Designing an antibody Fv against prolyl aminopeptidase

The target is prolyl aminopeptidase from Actinomycetes: MQTDSGWVDVPHARIYWEATGNPDGFPVLYLHGGPGSSLGQGGYRKRHDPRRFLTVGLDQRGCGRSTPAAYEDLDHLHDNTTQTLVQDIEAVRKHLGIEQCIVTGAS

The starting antibody Fv, numbered sequentially along each chain, is: VH: EVQLQQSGTVLARPGTSVKMSCKASGYTYTNNRIHWVKQRPGQGLEWIGSILMNNGRANYKQKFKGKAKLTAVTSASTAYMEVNSLTNEDSAVYYCTRLDPLKPKAYWGQGTLVTVSA VL: DIQMTQTTSSLSASLGDRVTIGCRASQDIDDWLNWYQQKPDGAVRLLIYYADELGSGVPSRFSGSGSGTHFSLTISNLEQEDIGTYFCHQFYTYPYTFGSGTKLEIK

Backbone model:
Amino acid sequence: MQTDSGWVDVPHARIYWEATGNPDGFPVLYLHGGPGSSLGQGGYRKRHDPRRFLTVGLDQRGCGRSTPAAYEDLDHLHDNTTQTLVQDIEAVRKHLGIEQCIVTGAS
Amino acid sequence: EVQLQQSGTVLARPGTSVKMSCKASGYTYTNNRIHWVKQRPGQGLEWIGSILMNNGRANYKQKFKGKAKLTAVTSASTAYMEVNSLTNEDSAVYYCTRLDPLKPKAYWGQGTLVTVSA
Amino acid sequence: DIQMTQTTSSLSASLGDRVTIGCRASQDIDDWLNWYQQKPDGAVRLLIYYADELGSGVPSRFSGSGSGTHFSLTISNLEQEDIGTYFCHQFYTYPYTFGSGTKLEIK
């Protein structure tokens, strides 16, 4: 049972990620719900057996432990689009060396 | 089926370095993590570290930081380990291994024997 | 670091015997423990995955049990091919650690 976390630099933000479970397990990428949400206290980790999976969560741009918070950088608030979200997810995926994964989420 | 083929026996002099390889073949999918394990003659297994071949991220047991260097060439499906400043204590068989992410199966290379002698 | 203890360093038994090899962890590792067999020629294979799951292609005369800090490997109906050294391996947290091994000889 391993726990690891960090940030990935993207245009105008740093995206927080955390990984829990088996580092040799199959990767699962959890996406929290929309604006104002976050990874919270990690309840999403209970969805997958940590013995078989490496569960990765990220705080979406402007949320949680990702910086800046939406209220801290109003000049880039419109960057919170679906396209930007996909690009941020891709940055985290590449940083962690994930080629194939299960994608899951709150919605 | 996944196979791990390791480079051949090395005879080395003290103070030099050795770089050995571990080539993965067969179907490998996500998070291709290779672990390295040391076994001195007549002794048990000691974990050195791991490398994620997809991006080259490595983790080391503290005693091997600065002593062993793990690298990977993703396009060749090959992980490397370099052991520097060789002493007699580095004489060992070195294994690479990978745990299957979905099956109760582990893949082990055949081992690379390194002998350090004056 | 988590210390893995195999108090029996060698064991001598007869064909057809039932043997049990013990392994103890210095802290709770849940069931994050594998058993490996190393043949006299150095070849290593997985026998037991996650304390009690039989590895792919491994004969059913091998079984594992335990959780927390106390674990055992049982080999029933010993065969000549079972000669080798048996290691427990914790993969609960880095650095991964192995027991010192139990060498099995058949008289």

All structures and binding outcomes here come from computed models of the complex, not from measurements.

In round 1, the starting design is the reference. What does light-chain F91L, in CDR-L3, do to binding?

Prediction: Predicted affinity falls sharply, and the mutation is dropped. Light-chain Phe91 only grazes target Met1 and Asn22, and Leu91 cannot be placed with confidence. Such faint contacts do not explain so large a loss, though the ring may support the neighboring loops.

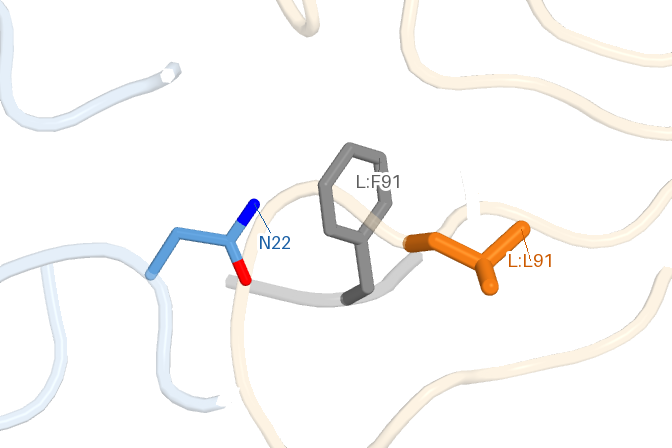
Light-chain F91L beside target Asn22, with the old side chain in gray, the new one in orange and the target in blue. These views use one predicted model apiece and draw its polar contacts as dashes; the text goes by what most predictions agree on, which may be fewer bonds.

Round 2 removes a CDR-H2 side chain with heavy-chain N54G. How does the design fare?

Prediction: Predicted affinity holds about level, and the reference stays. Heavy-chain Asn54 rests against target Gly97 and Glu99 and hydrogen-bonds to the latter, whereas glycine hardly reaches either. The bond to Glu99 therefore seems dispensable.

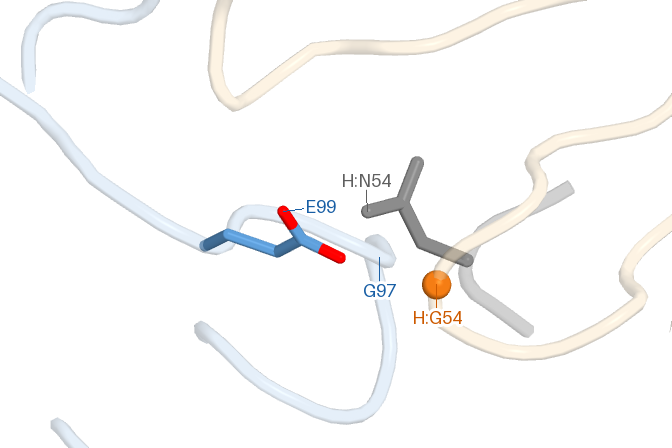
Heavy-chain N54G with target Gly97 and Glu99.

What follows from heavy-chain P101L, in CDR-H3, in round 3?

Prediction: Modelled binding is essentially unchanged, so proline remains. Heavy-chain Pro101 lies against target Gly25 and Phe26, while leucine meets Asp24 and Gly25. Elsewhere in the heavy chain, Tyr29 replaces Thr30 against target Gln100, Asn31 leaves target Pro27, and Asn54 gains a hydrogen bond to the backbone of target Gly97. These exchanges appear to balance.

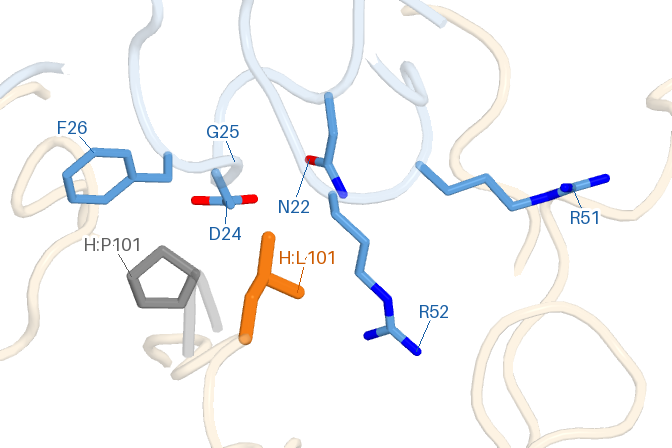
Heavy-chain P101L with target Asn22, Asp24, Gly25, Phe26, Arg51 and Arg52.

Round 4 puts an aromatic ring into CDR-H3 with heavy-chain L99Y. What is the effect?

Prediction: Predicted affinity rises, and this design becomes the reference. Both leucine and tyrosine sit against target Asp24. Around them, heavy-chain Pro101 gains contact with Asp24 and heavy-chain Asn54 bonds to the backbone of target Gly97, while heavy-chain Thr30 and Asn31 leave target Gln100 and Pro27. The larger side chain may help by adjusting how the loops settle on the target.

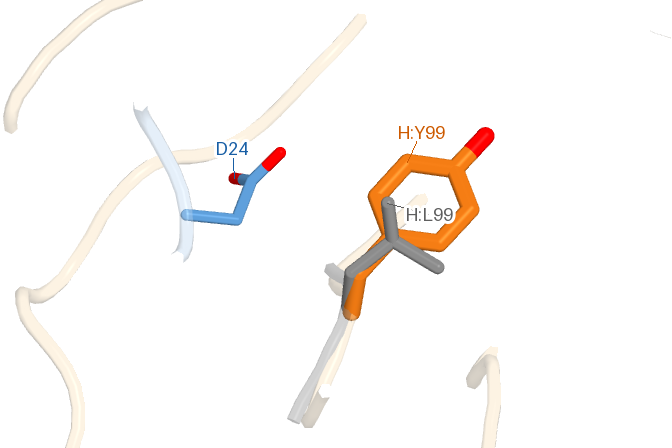
Heavy-chain L99Y with target Asp24.

What happens in round 5, when heavy-chain P101K is paired with light-chain T93F in CDR-L3?

Prediction: The pair is predicted to impair binding and is set aside. In the current reference, heavy-chain Pro101 contacts target Asp24 and Arg52, but lysine lies against Phe26 instead. Light-chain Thr93 hydrogen-bonds to target Gln2, which the phenylalanine side chain cannot do, and the ring leans on Met1. Heavy-chain Arg33 also loses its hydrogen bond to the backbone of target Pro23. Neither mutation can be blamed alone.

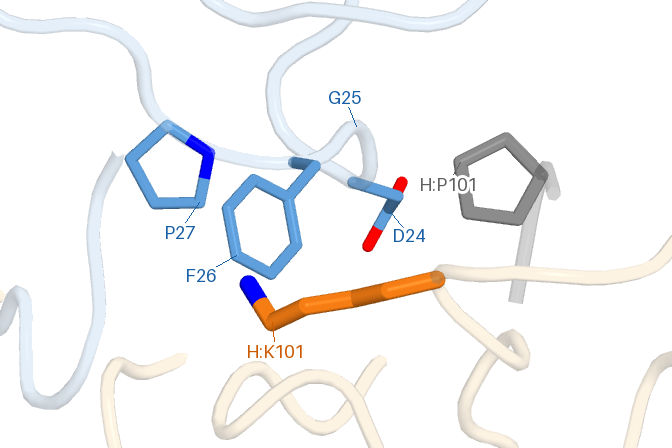
Heavy-chain P101K, with the old binder laid onto the new pose, near target Asp24, Gly25, Phe26 and Pro27.

Round 6 shortens a CDR-L3 side chain with light-chain Y96V. How does binding respond?

Prediction: Predicted affinity falls, and the reference stands. Light-chain Tyr96 brushes target Asn22, Pro23 and Asp24, while valine makes no lasting contact. Heavy-chain Arg33 loses its bond to the target Pro23 backbone, although light-chain Tyr49 gains one to target Arg52. Valine is probably too short to reach the loop that carries Asp24.

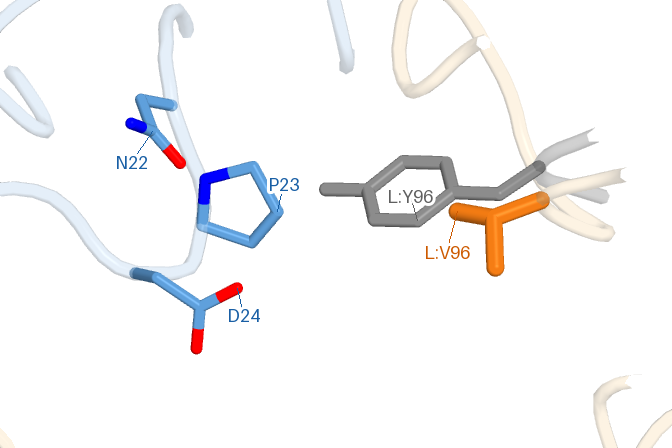
Light-chain Y96V with target Asn22, Pro23 and Asp24.

What does a long, charged side chain do at that position, with light-chain Y96R in round 7?

Prediction: Arginine is also predicted to impair binding, so tyrosine stays. Light-chain Arg96 hydrogen-bonds to target Gln2 instead of skimming Asn22 to Asp24. Heavy-chain Arg33 trades its contacts with target Pro23 for a salt bridge to Asp24, and light-chain Tyr92 loses its backbone bond to target Met1. Together with the valine result, this suggests that the site suits tyrosine's shape, and that length alone is not enough.

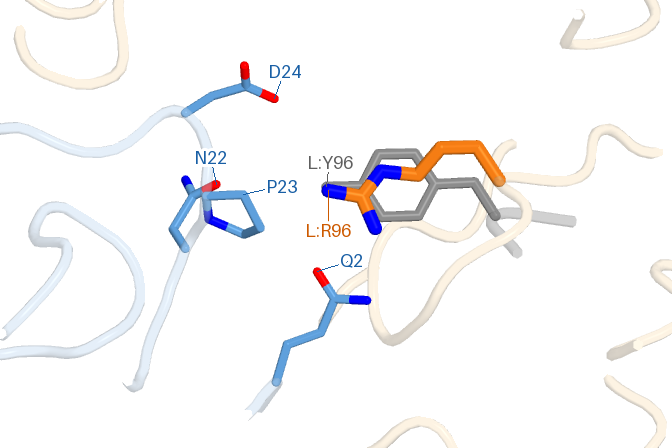
Light-chain Y96R with target Gln2, Asn22, Pro23 and Asp24.

Round 8 makes a CDR-H2 position polar with heavy-chain L52N. What is the result?

Prediction: The mutation is predicted to improve binding and joins heavy-chain Tyr99 in the reference. Heavy-chain Leu52 scarcely meets target Leu96. Asparagine hydrogen-bonds to the backbone of target Leu96 and Gly97 and nestles against Gly97, which heavy-chain Asn55 now contacts too. An amide can pair with exposed peptide groups as leucine cannot, which likely outweighs the lost bond between heavy-chain Arg33 and target Pro23.

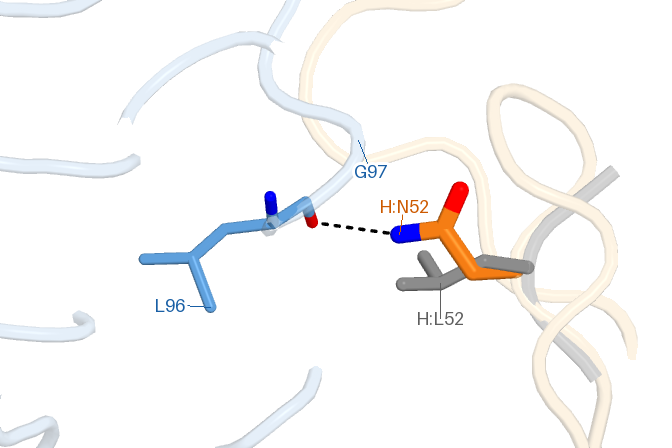
Heavy-chain L52N with target Leu96 and Gly97.

In round 9, how does heavy-chain Y99L fare together with light-chain T93N?

Prediction: Predicted affinity falls, and neither mutation is kept. Heavy-chain Leu99 still contacts target Asp24, and light-chain Asn93 touches target Met1 and Gln2 as faintly as threonine does. The differences lie elsewhere. Heavy-chain Pro101 leaves target Asp24 and Arg52, and light-chain Tyr49 loses a hydrogen bond to the backbone of target Arg51, while light-chain Tyr50 gains one to target Asn22.

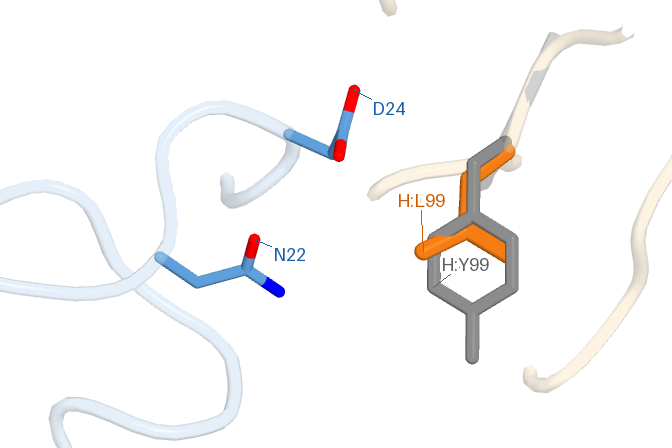
Heavy-chain Y99L in round 9, with target Asn22 and Asp24.

What does heavy-chain Y99L do on its own, in round 10?

Prediction: It is predicted to impair binding, and the reference is retained. Leucine keeps the contact with target Asp24, but the surrounding losses and gain of round 9 recur, with heavy-chain Pro101 now lying against target Phe26. Light-chain T93N is thus not needed to explain that earlier fall. In this setting, heavy-chain Tyr99 seems to help hold Pro101 against target Asp24 and Arg52.

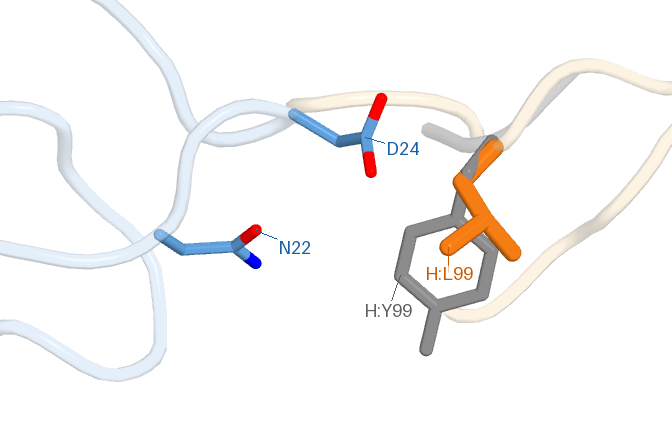
Heavy-chain Y99L in round 10, with target Asn22 and Asp24.

Round 11 combines heavy-chain Y99L with heavy-chain P104L, also in CDR-H3. What happens?

Prediction: Predicted affinity rises, and both mutations enter the reference. Heavy-chain Leu99 stays against target Asp24, and Leu104, like the proline it replaces, only grazes target Arg52. Light-chain Tyr50 and Tyr96 gain hydrogen bonds to target Asn22 and Asp24, respectively. Light-chain Tyr49 again loses its bond to target Arg51, but this time heavy-chain Pro101 keeps its contacts.

Comparison with round 10 credits P104L, at least when position 99 is leucine. Because Leu104 adds no firm contact, its benefit is probably indirect, perhaps from freeing the loop of proline's backbone constraint.

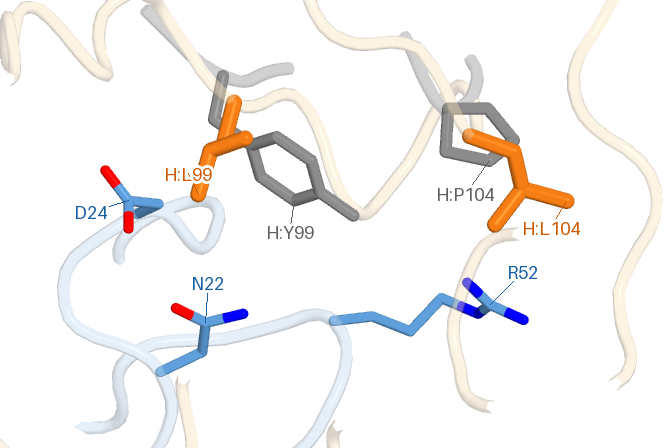
Heavy-chain Y99L and P104L with target Asn22, Asp24 and Arg52.

What comes of reversing a CDR-H3 charge with heavy-chain K103E in round 12?

Prediction: Predicted affinity stays much the same, and lysine is retained. Neither side chain engages the target consistently, which may be why the charge matters little.

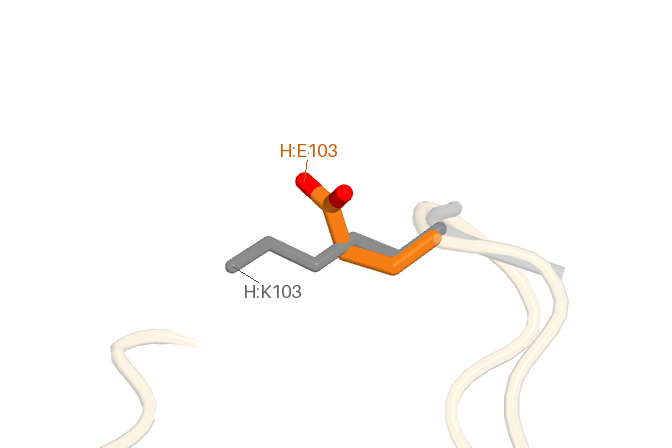
Heavy-chain K103E, with no target residue close enough to be drawn.

Round 13 brings together heavy-chain R57Y in CDR-H2 and light-chain Y92V in CDR-L3. How does binding respond?

Prediction: The combination is predicted to impair binding and is discarded. Heavy-chain Arg57 lies against target His95 and hydrogen-bonds to it, whereas tyrosine finds no stable partner. Light-chain Val92 preserves the backbone-to-backbone bond with target Met1 but lacks the packing that Tyr92 provides there. Heavy-chain Asn52 also loses its close fit against target Gly97. Either mutation, or both, could be responsible.

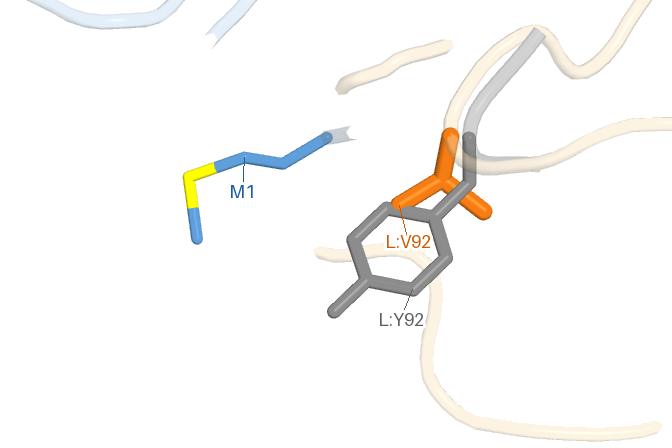
Light-chain Y92V with target Met1.

In round 14, what is the effect of exchanging aromatic residues in CDR-L1 with light-chain W32Y?

Prediction: Predicted affinity falls steeply, so tryptophan stays. Light-chain Trp32 spans target Met1, Asn22, Pro50 and Arg51. Tyrosine keeps Met1 and Arg51 but loses Asn22 and Pro50, and a new contact between light-chain Tyr94 and target Pro23 does not compensate. The broad indole ring appears to bridge these separate stretches of the target better than a single ring can.

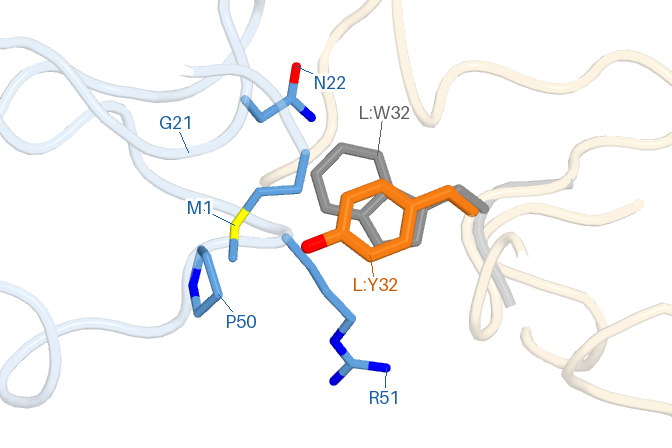
Light-chain W32Y with target Met1, Gly21, Asn22, Pro50 and Arg51.

Round 15 pairs heavy-chain R33I in CDR-H1 with heavy-chain N55Y in CDR-H2. What follows?

Prediction: The pair is predicted to impair binding severely, and the reference is unchanged. Heavy-chain Ile33, like arginine, only skims target Pro23 and Asp24. Heavy-chain Tyr55 keeps contact with target Gly97 and reaches Lys94, but gives up the hydrogen bond from Asn55 to the backbone of target His95. Heavy-chain Arg57 loses its bond to His95 as well.

Heavy-chain Asn31 gains a backbone bond with target Gly25, and light-chain Tyr94 meets target Pro23. Disrupted bonding at His95 is a plausible cause of the fall, but the two mutations are not tested apart.

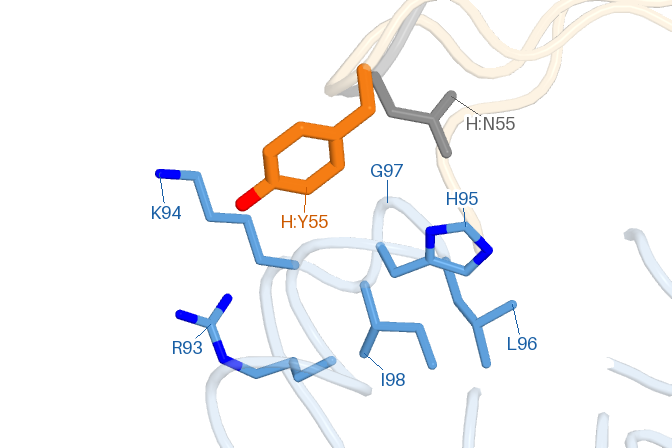
Heavy-chain N55Y with the target stretch from Arg93 to Ile98.

What does heavy-chain M53I, in CDR-H2, do in round 16?

Prediction: Modelled binding is about the same, and methionine remains. Neither residue makes sustained contact with the target, which fits the neutral result.

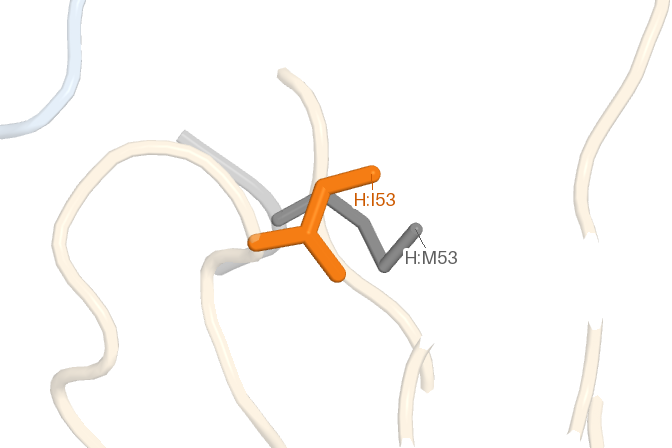
Heavy-chain M53I, with no target residue near enough to be shown.

The best design overall is that of round 11. It carries heavy-chain L52N and P104L, with heavy-chain position 99 back at its original leucine. Its predicted binding is far better than that of the start, although the modelled interface is only moderately confident.

Its sequence is: VH: EVQLQQSGTVLARPGTSVKMSCKASGYTYTNNRIHWVKQRPGQGLEWIGSINMNNGRANYKQKFKGKAKLTAVTSASTAYMEVNSLTNEDSAVYYCTRLDPLKLKAYWGQGTLVTVSA VL: DIQMTQTTSSLSASLGDRVTIGCRASQDIDDWLNWYQQKPDGAVRLLIYYADELGSGVPSRFSGSGSGTHFSLTISNLEQEDIGTYFCHQFYTYPYTFGSGTKLEIK

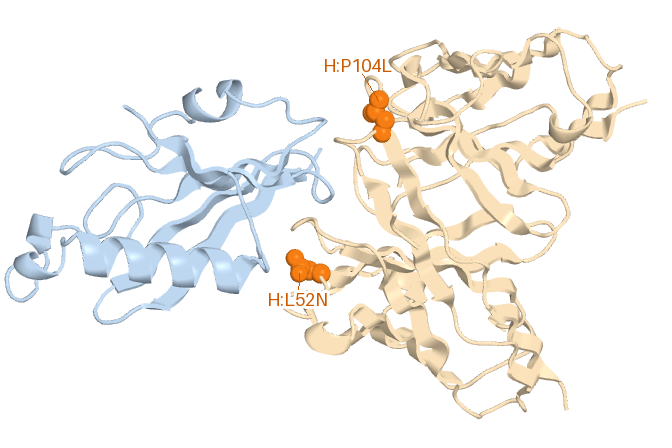
The whole final complex, with the target in pale blue, the binder in pale orange and the side chains that differ from the start as orange spheres.

What, then, does this target want from a binder? On the light chain, the predictions favor large aromatic residues: Trp32 across target Met1, Asn22, Pro50 and Arg51, Tyr96 beside target Asp24, and Phe91 despite its slight direct contact. Light-chain Asp31 and Glu53 pair their negative charges with the target's Arg51 and Arg52 patch, and light-chain Tyr50 hydrogen-bonds to target Asn22 and Arg51, though these positions are never varied.

In CDR-H2, the predictions favor polar side chains that hydrogen-bond along target His95 to Gly97. The clearest case is heavy-chain Asn52. Support for heavy-chain Asn55 and Arg57, as for light-chain Tyr92 against target Met1, comes only from modelled contacts and paired mutations. Target Asp24 is enclosed by heavy-chain His35, Leu99 and Pro101, and here context matters: tyrosine is preferred at position 99 when position 104 is proline, but leucine at both does better still.

The predictions argue against shrinking light-chain Trp32, replacing the rings of light-chain Phe91 or Tyr96, or giving up the hydrogen bonds around target His95. Heavy-chain positions 53, 54 and 103 tolerate the mutations tried, but a faint contact alone is no assurance that a residue can be changed without cost to predicted binding.